# Editing a minibinder against a DUF7668 domain

The binder covered a surface of the DUF7668 domain-containing protein from Cytophagales made of strands and adjoining loops, where exposed tyrosines and acidic side chains lie near the target's C-terminus. All structures and binding effects were computed, and none was measured.

Target sequence: MHLFDSSKIKHQILLFIREWIALLFEEKFAEACNRIDGSIHPENSVAWTPELLNEVLMDYAWHERMPVVTNPAKMDLTDEQVYFYKYDSPAQHGYAVEYDIPLDGEWSDLTAQFSFVENSNNLYTITLEGIHVL

Starting binder, 93 residues: GDDDVDPDGGRRIDLPPTGLVAIAPQPRDVISAAVEAPPDVDAPPMQALLSARLKEALERLLDRPVEVTPRPPVKAAKTGGLRFRFIAVILPR

In silico complex, binder last:
């Protein structure tokens, strides 16, 4: 559960995701997994582990060479690499966010997909729904 | 059809005229989609066509109304192709 300031919600989401990617850059995969709340969907109950994150990266590289995650603070972010969708349904309020993972000094098409589900008291549950080539 | 869902994988859907589209579900009524086209295609009419085809395909697959929002297209760094991305939202009944 994460407390976000509603007046700066997109900025705080971006900071969270960039810090998460910085943990991947630092190869602190266990810490990156610990920043993510558990699945809120029964059909998506697979827990993220350091082993799964490594396998996703190796699969992207076709098991040739482990790509090196780039610290996003060293890259200029534009609207081409991040997308916010605000949803407002009877079941939940929140944001679906796509963020392209920078690899080997460049923005890539390997995209992290997050959901930020709002609770009634400005607390958010953060789920990493997947990492896909988009 | 192909309906496997896992945290690392996506679904695939055929999207004429360009062929196979990678789709990646997000929670509750949001679907991400992407397709790469040759670098010389005329982007605005191709984007409009792909949006309409994606909407039609998803509505048929899901039997629910769907709204498709295009993202700005980007140039794929490795191939030079033009990458079209979309957010598809499954609408309430």
């Amino acid at each position: 559960m994460h407390l976000f300031d509603s007046s700066k919600i997109k900025h705080q989401i971006l900071l969270f995701i960039r810090e998460w990617i910085a943990l991947l850059f630092e190869e602190k995969f266990a810490e990156a997994c610990n920043r993510i709340d558990g699945s809120i969907h029964p059909e998506n109950s697979v827990a993220w582990t350091p082993e799964l994150l490594n396998e996703v990266l190796m699969d992207y590289a076709w098991h040739e060479r482990m790509p090196v995650v780039t610290n996003p603070a060293k890259m200029d972010l534009t609207d081409e690499q991040v997308y916010f969708y605000k949803y407002d349904s009877p079941a939940q309020h929140g944001y679906a966010v796509e963020y392209d993972i920078p690899l080997d000094g460049e923005w890539s098409d390997l995209t992290a997909q997050f959901s930020f589900v709002e609770n009634s008291n400005n607390l958010y549950t953060i789920t990493l729904e997947g990492i896909h080539v988009l | 059809g192909d309906d496997d869902v896992d945290p690392d994988g996506g679904r695939r859907i055929d999207l004429p005229p360009t062929g196979l589209v990678a789709i990646a579900p997000q929670p509750r009524d949001v679907i991400s989609a992407a397709v790469e086209a040759p670098p010389d295609v005329d982007a605005p009419p191709m984007q409009a066509l792909l949006s309409a085809r994606l909407k039609e395909a998803l509505e048929r697959l899901l039997d629910r109304p769907v709204e498709v929002t295009p993202r700005p297209p980007v140039k794929a760094a490795k191939t030079g192709g033009l990458r079209f991305r979309f957010i598809a939202v499954i609408l309430p009944r």

Each round edited the parent sequence, the best design up to that point. Edited positions belong to the binder.

## Round 1: P25Q+P27R

Strand residue P25 grazed target Q113, and loop residue P27 packed against target E129. The pair of edits was predicted to impair binding and was dropped. Q25 reached target H132, while R27 formed a salt bridge with target E129 and a hydrogen bond to the F114 backbone. However, the binder shifted and its A24, Q26 and S32 lost packing, perhaps because the prolines had shaped this segment.

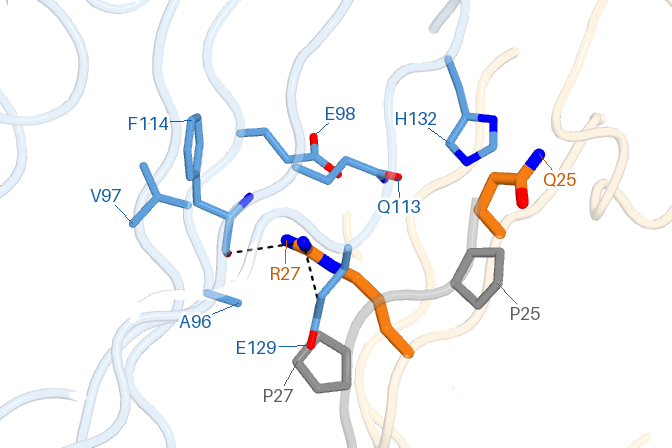
P25Q+P27R near target Q113, F114, E129 and H132, with old side chains gray, new ones orange and target residues blue. Each close-up shows one of several predicted models, with close polar atoms joined by dashes; only those that persist from model to model count as bonds in the text.

## Round 2: V30F+V89N

Loop residue V30 and strand residue V89 both rested on target Y85. The variant ranked lower and was not kept. F30 extended to target A96 and N89 hydrogen-bonded to Y85, but the pose moved and binder R83 lost its bond to the target L134 backbone. Either added bulk or added polarity may have fitted poorly.

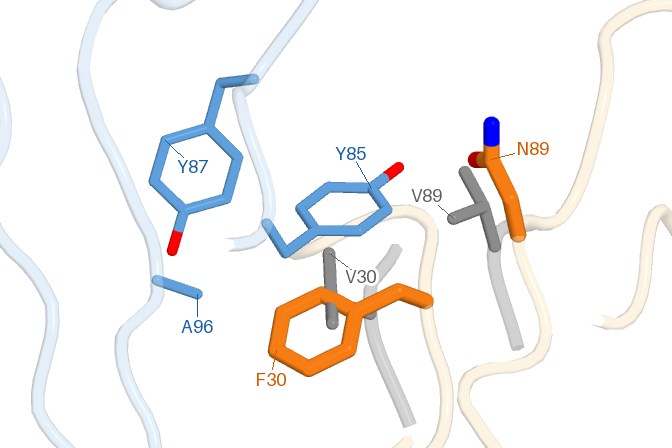
V30F+V89N beside target Y85, Y87 and A96.

## Round 3: P16E+P25Y

P16, in a loop, had no lasting target contact, and P25 only brushed target Q113. This design was expected to be a stronger binder and became the parent sequence. E16 made no steady contact, whereas Y25 packed on target H132 and L134. In the shifted pose, binder R28 gained hydrogen bonds to target S115 and T127. The aromatic ring plausibly covered the C-terminal patch better, although neither edit was tested alone.

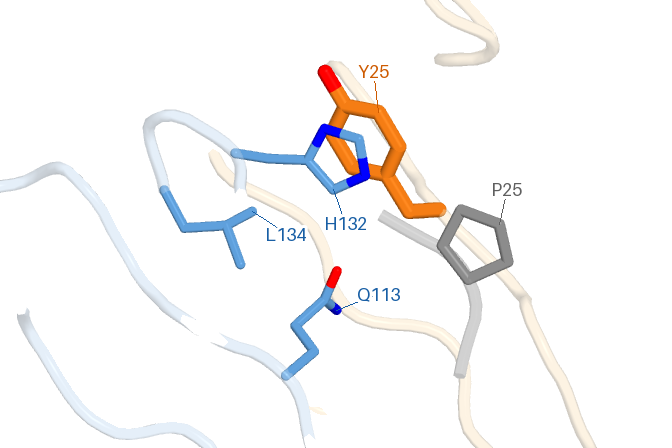
P25Y with target Q113, H132 and L134.

## Round 4: T79G

Loop residue T79 did not engage the target. The edit left the ranking essentially unchanged and was not adopted. G79 was equally uninvolved, suggesting that this side chain mattered little.

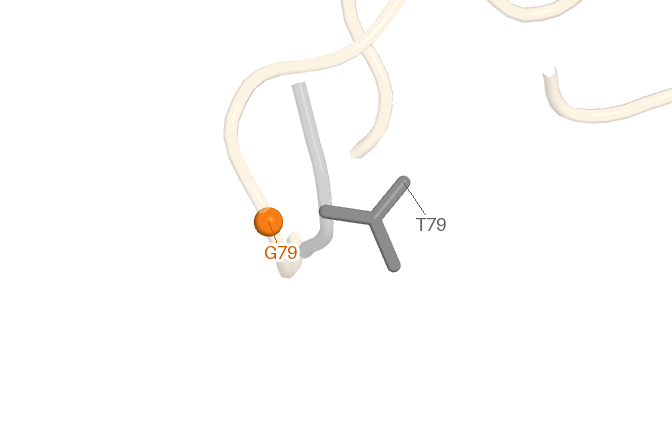
T79G, with no target residue close enough to draw.

## Round 5: P72Y+A77P

Both positions lay in loops, with P72 against target E80 and A77 skimming target Y60 and D109. Together the edits were predicted to improve binding, and both were carried forward. Y72 spanned target D79 and E80, and P77 packed on D109. Wider coverage by tyrosine or a stiffer loop from proline could account for the gain.

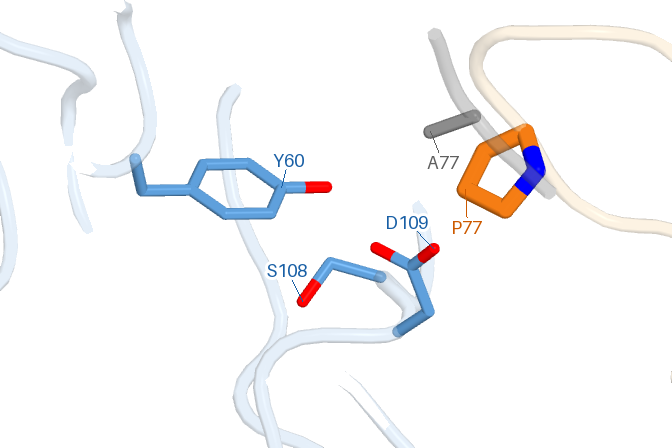
A77P near target Y60, S108 and D109.

## Round 6: S32N+P77G

Strand residue S32 hydrogen-bonded to target E98 and Q113 and touched L134, while P77 lay against target D109. The variant ranked far lower and was discarded. N32 scarcely reached its partners, G77 made no steady contact, and binder Y72 left target D79 and E80. Asparagine may have been too long for the serine's site, or glycine may have loosened the loop.

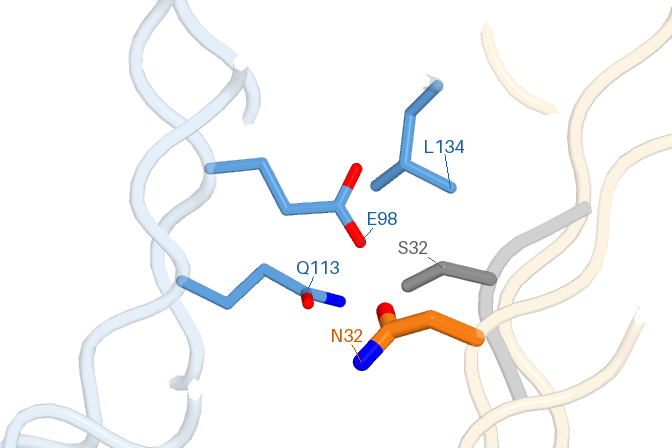
S32N with target E98, Q113 and L134.

## Round 7: A33Y

Strand residue A33 made only glancing contact with target L134. Tyrosine here was predicted to impair binding severely, so alanine stayed. Y33 had no steady target partner, and the contacts did not explain the loss. A large ring may have crowded the binder's own fold.

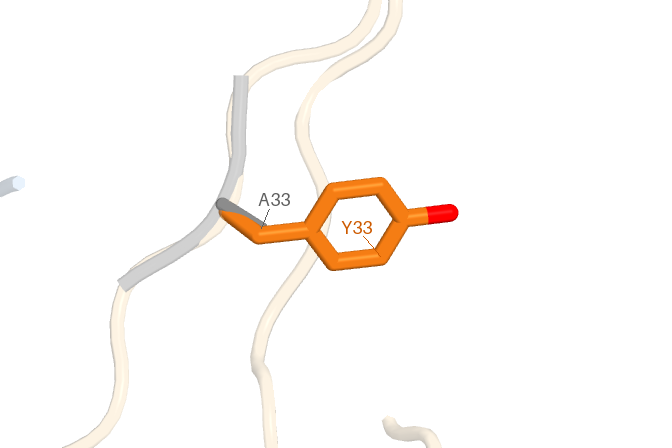
A33Y, with no target residue within drawing range.

## Round 8: R28L

Loop residue R28 hydrogen-bonded to target S115 and T127 and formed a salt bridge with E129. The leucine variant was expected to be a much weaker binder and was rejected. L28 packed on target I40, H41, Y87 and S115, while binder Y72 and P77 lost their contacts. Nonpolar packing apparently could not replace arginine's charge and hydrogen bonds.

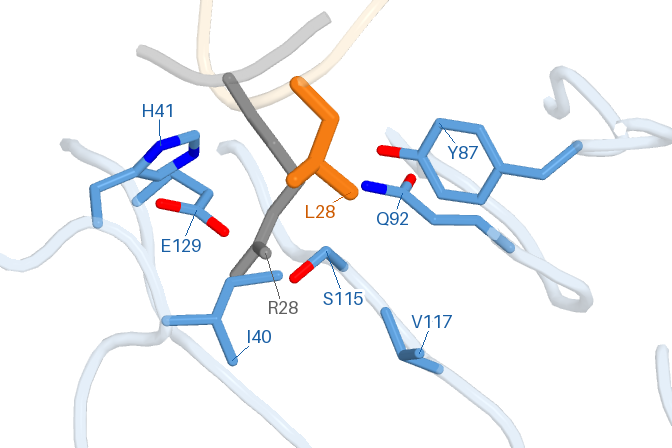
R28L among target I40, H41, Y87, S115 and E129.

## Round 9: D14R

D14 sat on the binder's first strand without a steady target contact. The edit ranked higher and entered the parent sequence. R14 also lacked a partner, though binder V30 gained packing on target A96. The contacts offered little explanation, but a more positive binder might suit this acidic surface.

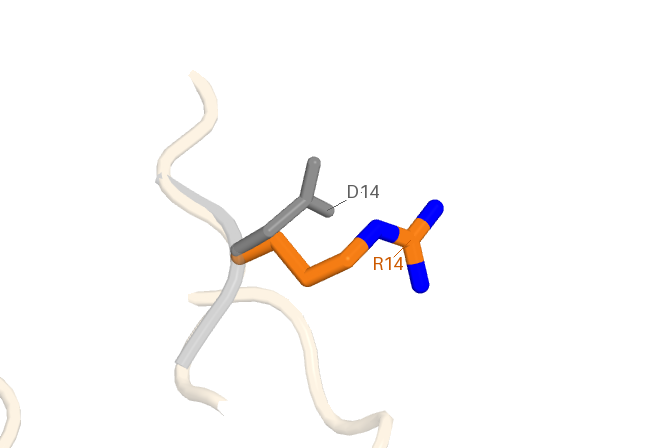
D14R, with no target residue near enough to show.

## Round 10: P17G+L91P

Neither P17 nor L91, both in loops, held a target contact. The combination was predicted to impair binding and was set aside. The new residues stayed off the target, yet binder Y72, P77 and K78 lost contacts with target D79, D109 and Y60, respectively. Altered backbone flexibility may have acted at a distance.

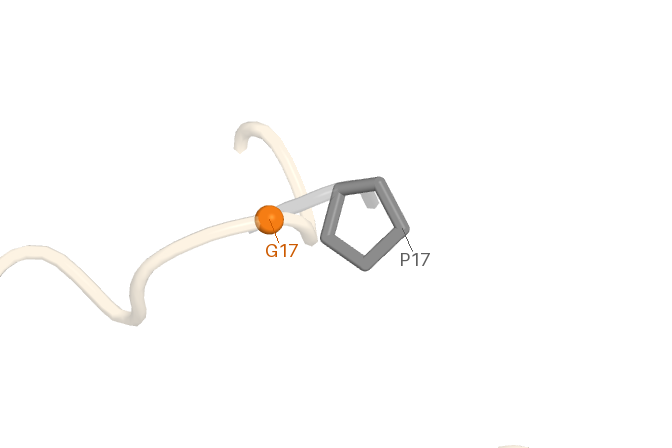
P17G, with no target residue close enough to appear.

## Round 11: I87V

Strand residue I87 packed against target Y83, Y85 and E98. Valine ranked about level with it, and the parent sequence was retained. V87 lost E98 but kept both tyrosines, which were probably the more important partners.

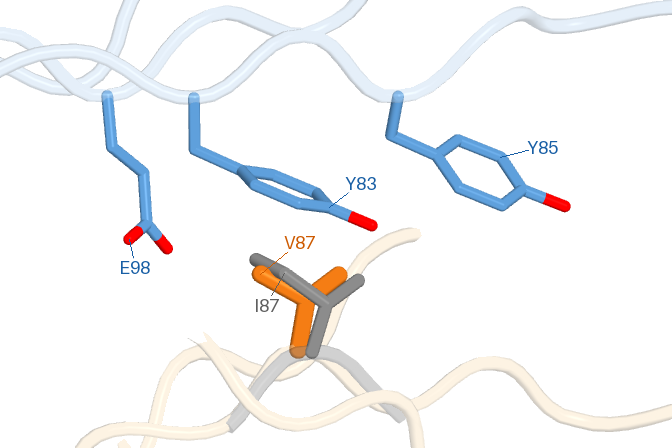
I87V against target Y83, Y85 and E98.

## Round 12: D29R

Loop residue D29 lightly touched target Y87 and Q92. The variant was expected to be a weaker binder and was dropped. R29 found no steady partner, and the contacts left the cause unclear. Extra positive charge was evidently not favored everywhere.

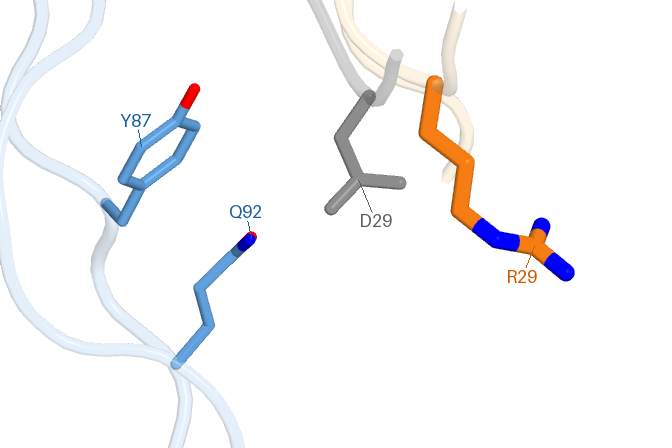
D29R near target Y87 and Q92.

## Round 13: R28N

R28 still linked target S115, T127 and E129. With asparagine in its place, the design ranked lower and was not kept. The pose shifted, and N28 merely grazed target Y87. Although polar, asparagine probably lacked the necessary reach and charge.

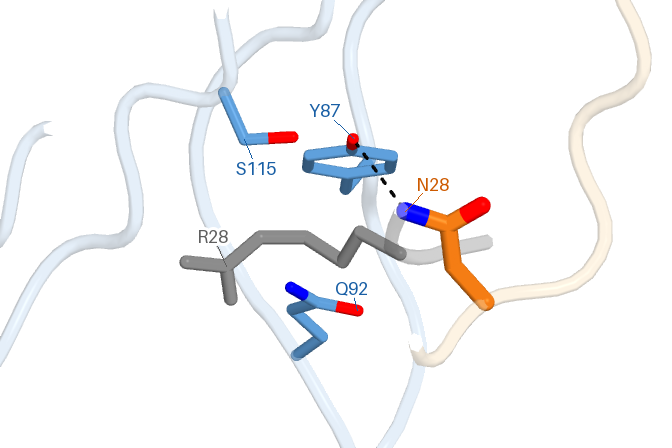
R28N near target Y87, Q92 and S115, with the old binder laid onto the new pose.

## Round 14: P27T+R28N

P27 packed on target E129, next to the polar network of R28. These edits were predicted to impair binding, leaving the parent sequence in place. T27 preserved the packing, but N28 had no steady contact. Since R28N alone had also ranked lower, losing arginine was the likely cause.

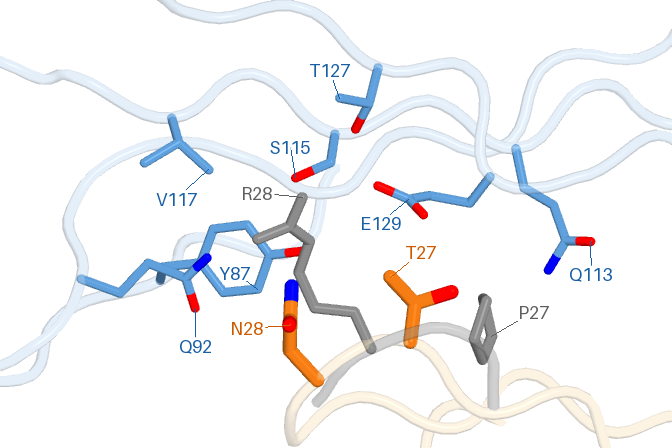
P27T+R28N near target S115, T127 and E129.

## Round 15: Y25L+R71P

Y25 covered target H132 and L134. Loop residue R71 paired with target E98, packed on Y83 and hydrogen-bonded to the E80 backbone. The variant was expected to be a far weaker binder and was discarded. Neither new residue held a contact, and the binder moved, bringing its D6 near the like-charged target D59. Removing two separate anchors probably unseated it, though their shares were unresolved.

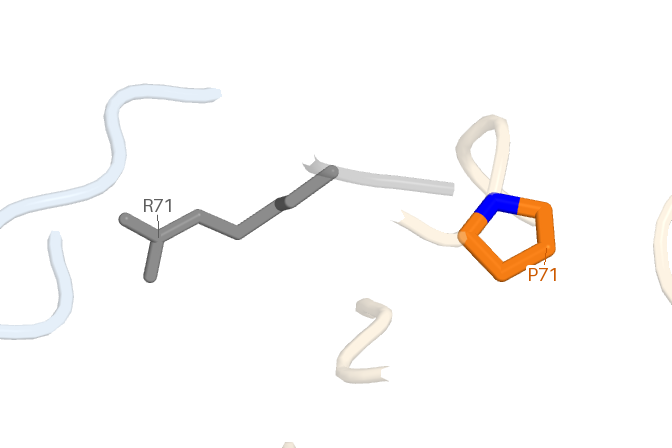
R71P, with the old binder laid onto the new pose and no target residue close enough to draw.

## Round 16: R83K

Strand residue R83 formed a salt bridge with target D109, packed on L134 and hydrogen-bonded to its backbone. Lysine was predicted to have little effect on binding and was not adopted. K83 reproduced these interactions, suggesting that either long, positive side chain could serve.

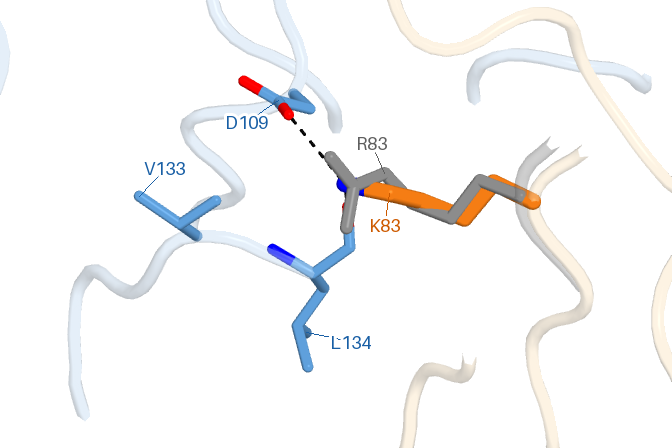
R83K with target D109, V133 and L134.

## Round 17: P77R+K78H

Loop residue P77 rested on target S108 and D109, and K78 packed on target Y60 and bonded to its backbone. The variant ranked about the same, so the parent sequence stood. R77 formed a salt bridge with target D104 and hydrogen-bonded to the L103 backbone, while H78 kept Y60 and added W62. These gains may have been offset by losing proline's rigidity or the bond from binder R71 to target E80.

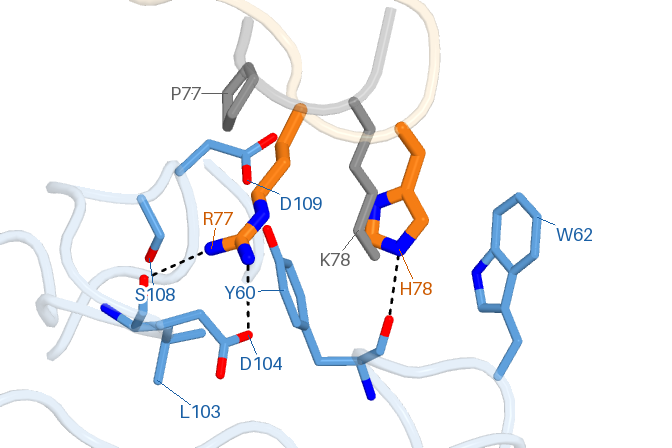
P77R+K78H among target Y60, W62, L103, D104, S108 and D109.

## The final design

The best design came from round 9 and carried D14R+P16E+P25Y+P72Y+A77P. It ranked far higher than the start, and its interface was predicted with confidence.

Final sequence: GDDDVDPDGGRRIRLEPTGLVAIAYQPRDVISAAVEAPPDVDAPPMQALLSARLKEALERLLDRPVEVTPRYPVKAPKTGGLRFRFIAVILPR

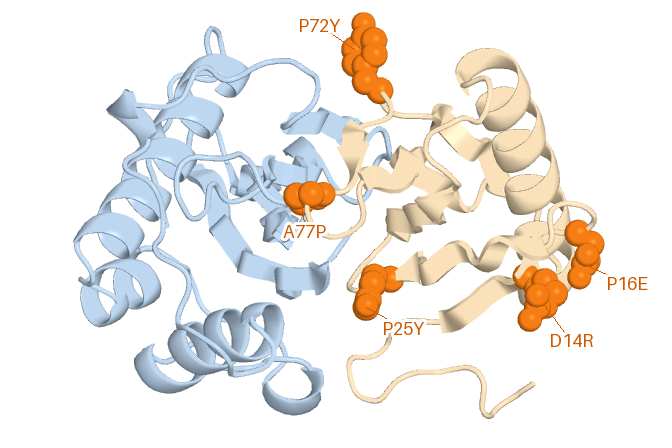
The final complex, with the target pale blue, the binder pale orange and side chains that differ from the start as orange spheres.

## What the predictions favored

The clearest preference was for arginine at binder position 28, reaching target S115, T127 and E129. Binder R71, R83 and R85 complemented target E98, D109 and D100, respectively, and lysine was an adequate substitute at 83. Nonpolar binder residues V30, I87 and V89 covered the patch around target Y83 and Y85, with valine tolerated at 87.

Evidence from paired edits favored binder tyrosines at 25, over target H132 and L134, and at 72, over target D79 and E80. It also supported a small hydrogen-bonding serine at 32, facing target E98 and Q113, and proline at 77 beside target D109, although R77 with H78 did about as well. Away from the contacts, arginine was preferred to aspartate at 14.

The predictions argued against a shorter, uncharged side chain at binder position 28, a bulky ring at 33 and arginine at 29. They also disfavored changes that gained local contacts while displacing established ones elsewhere on the target.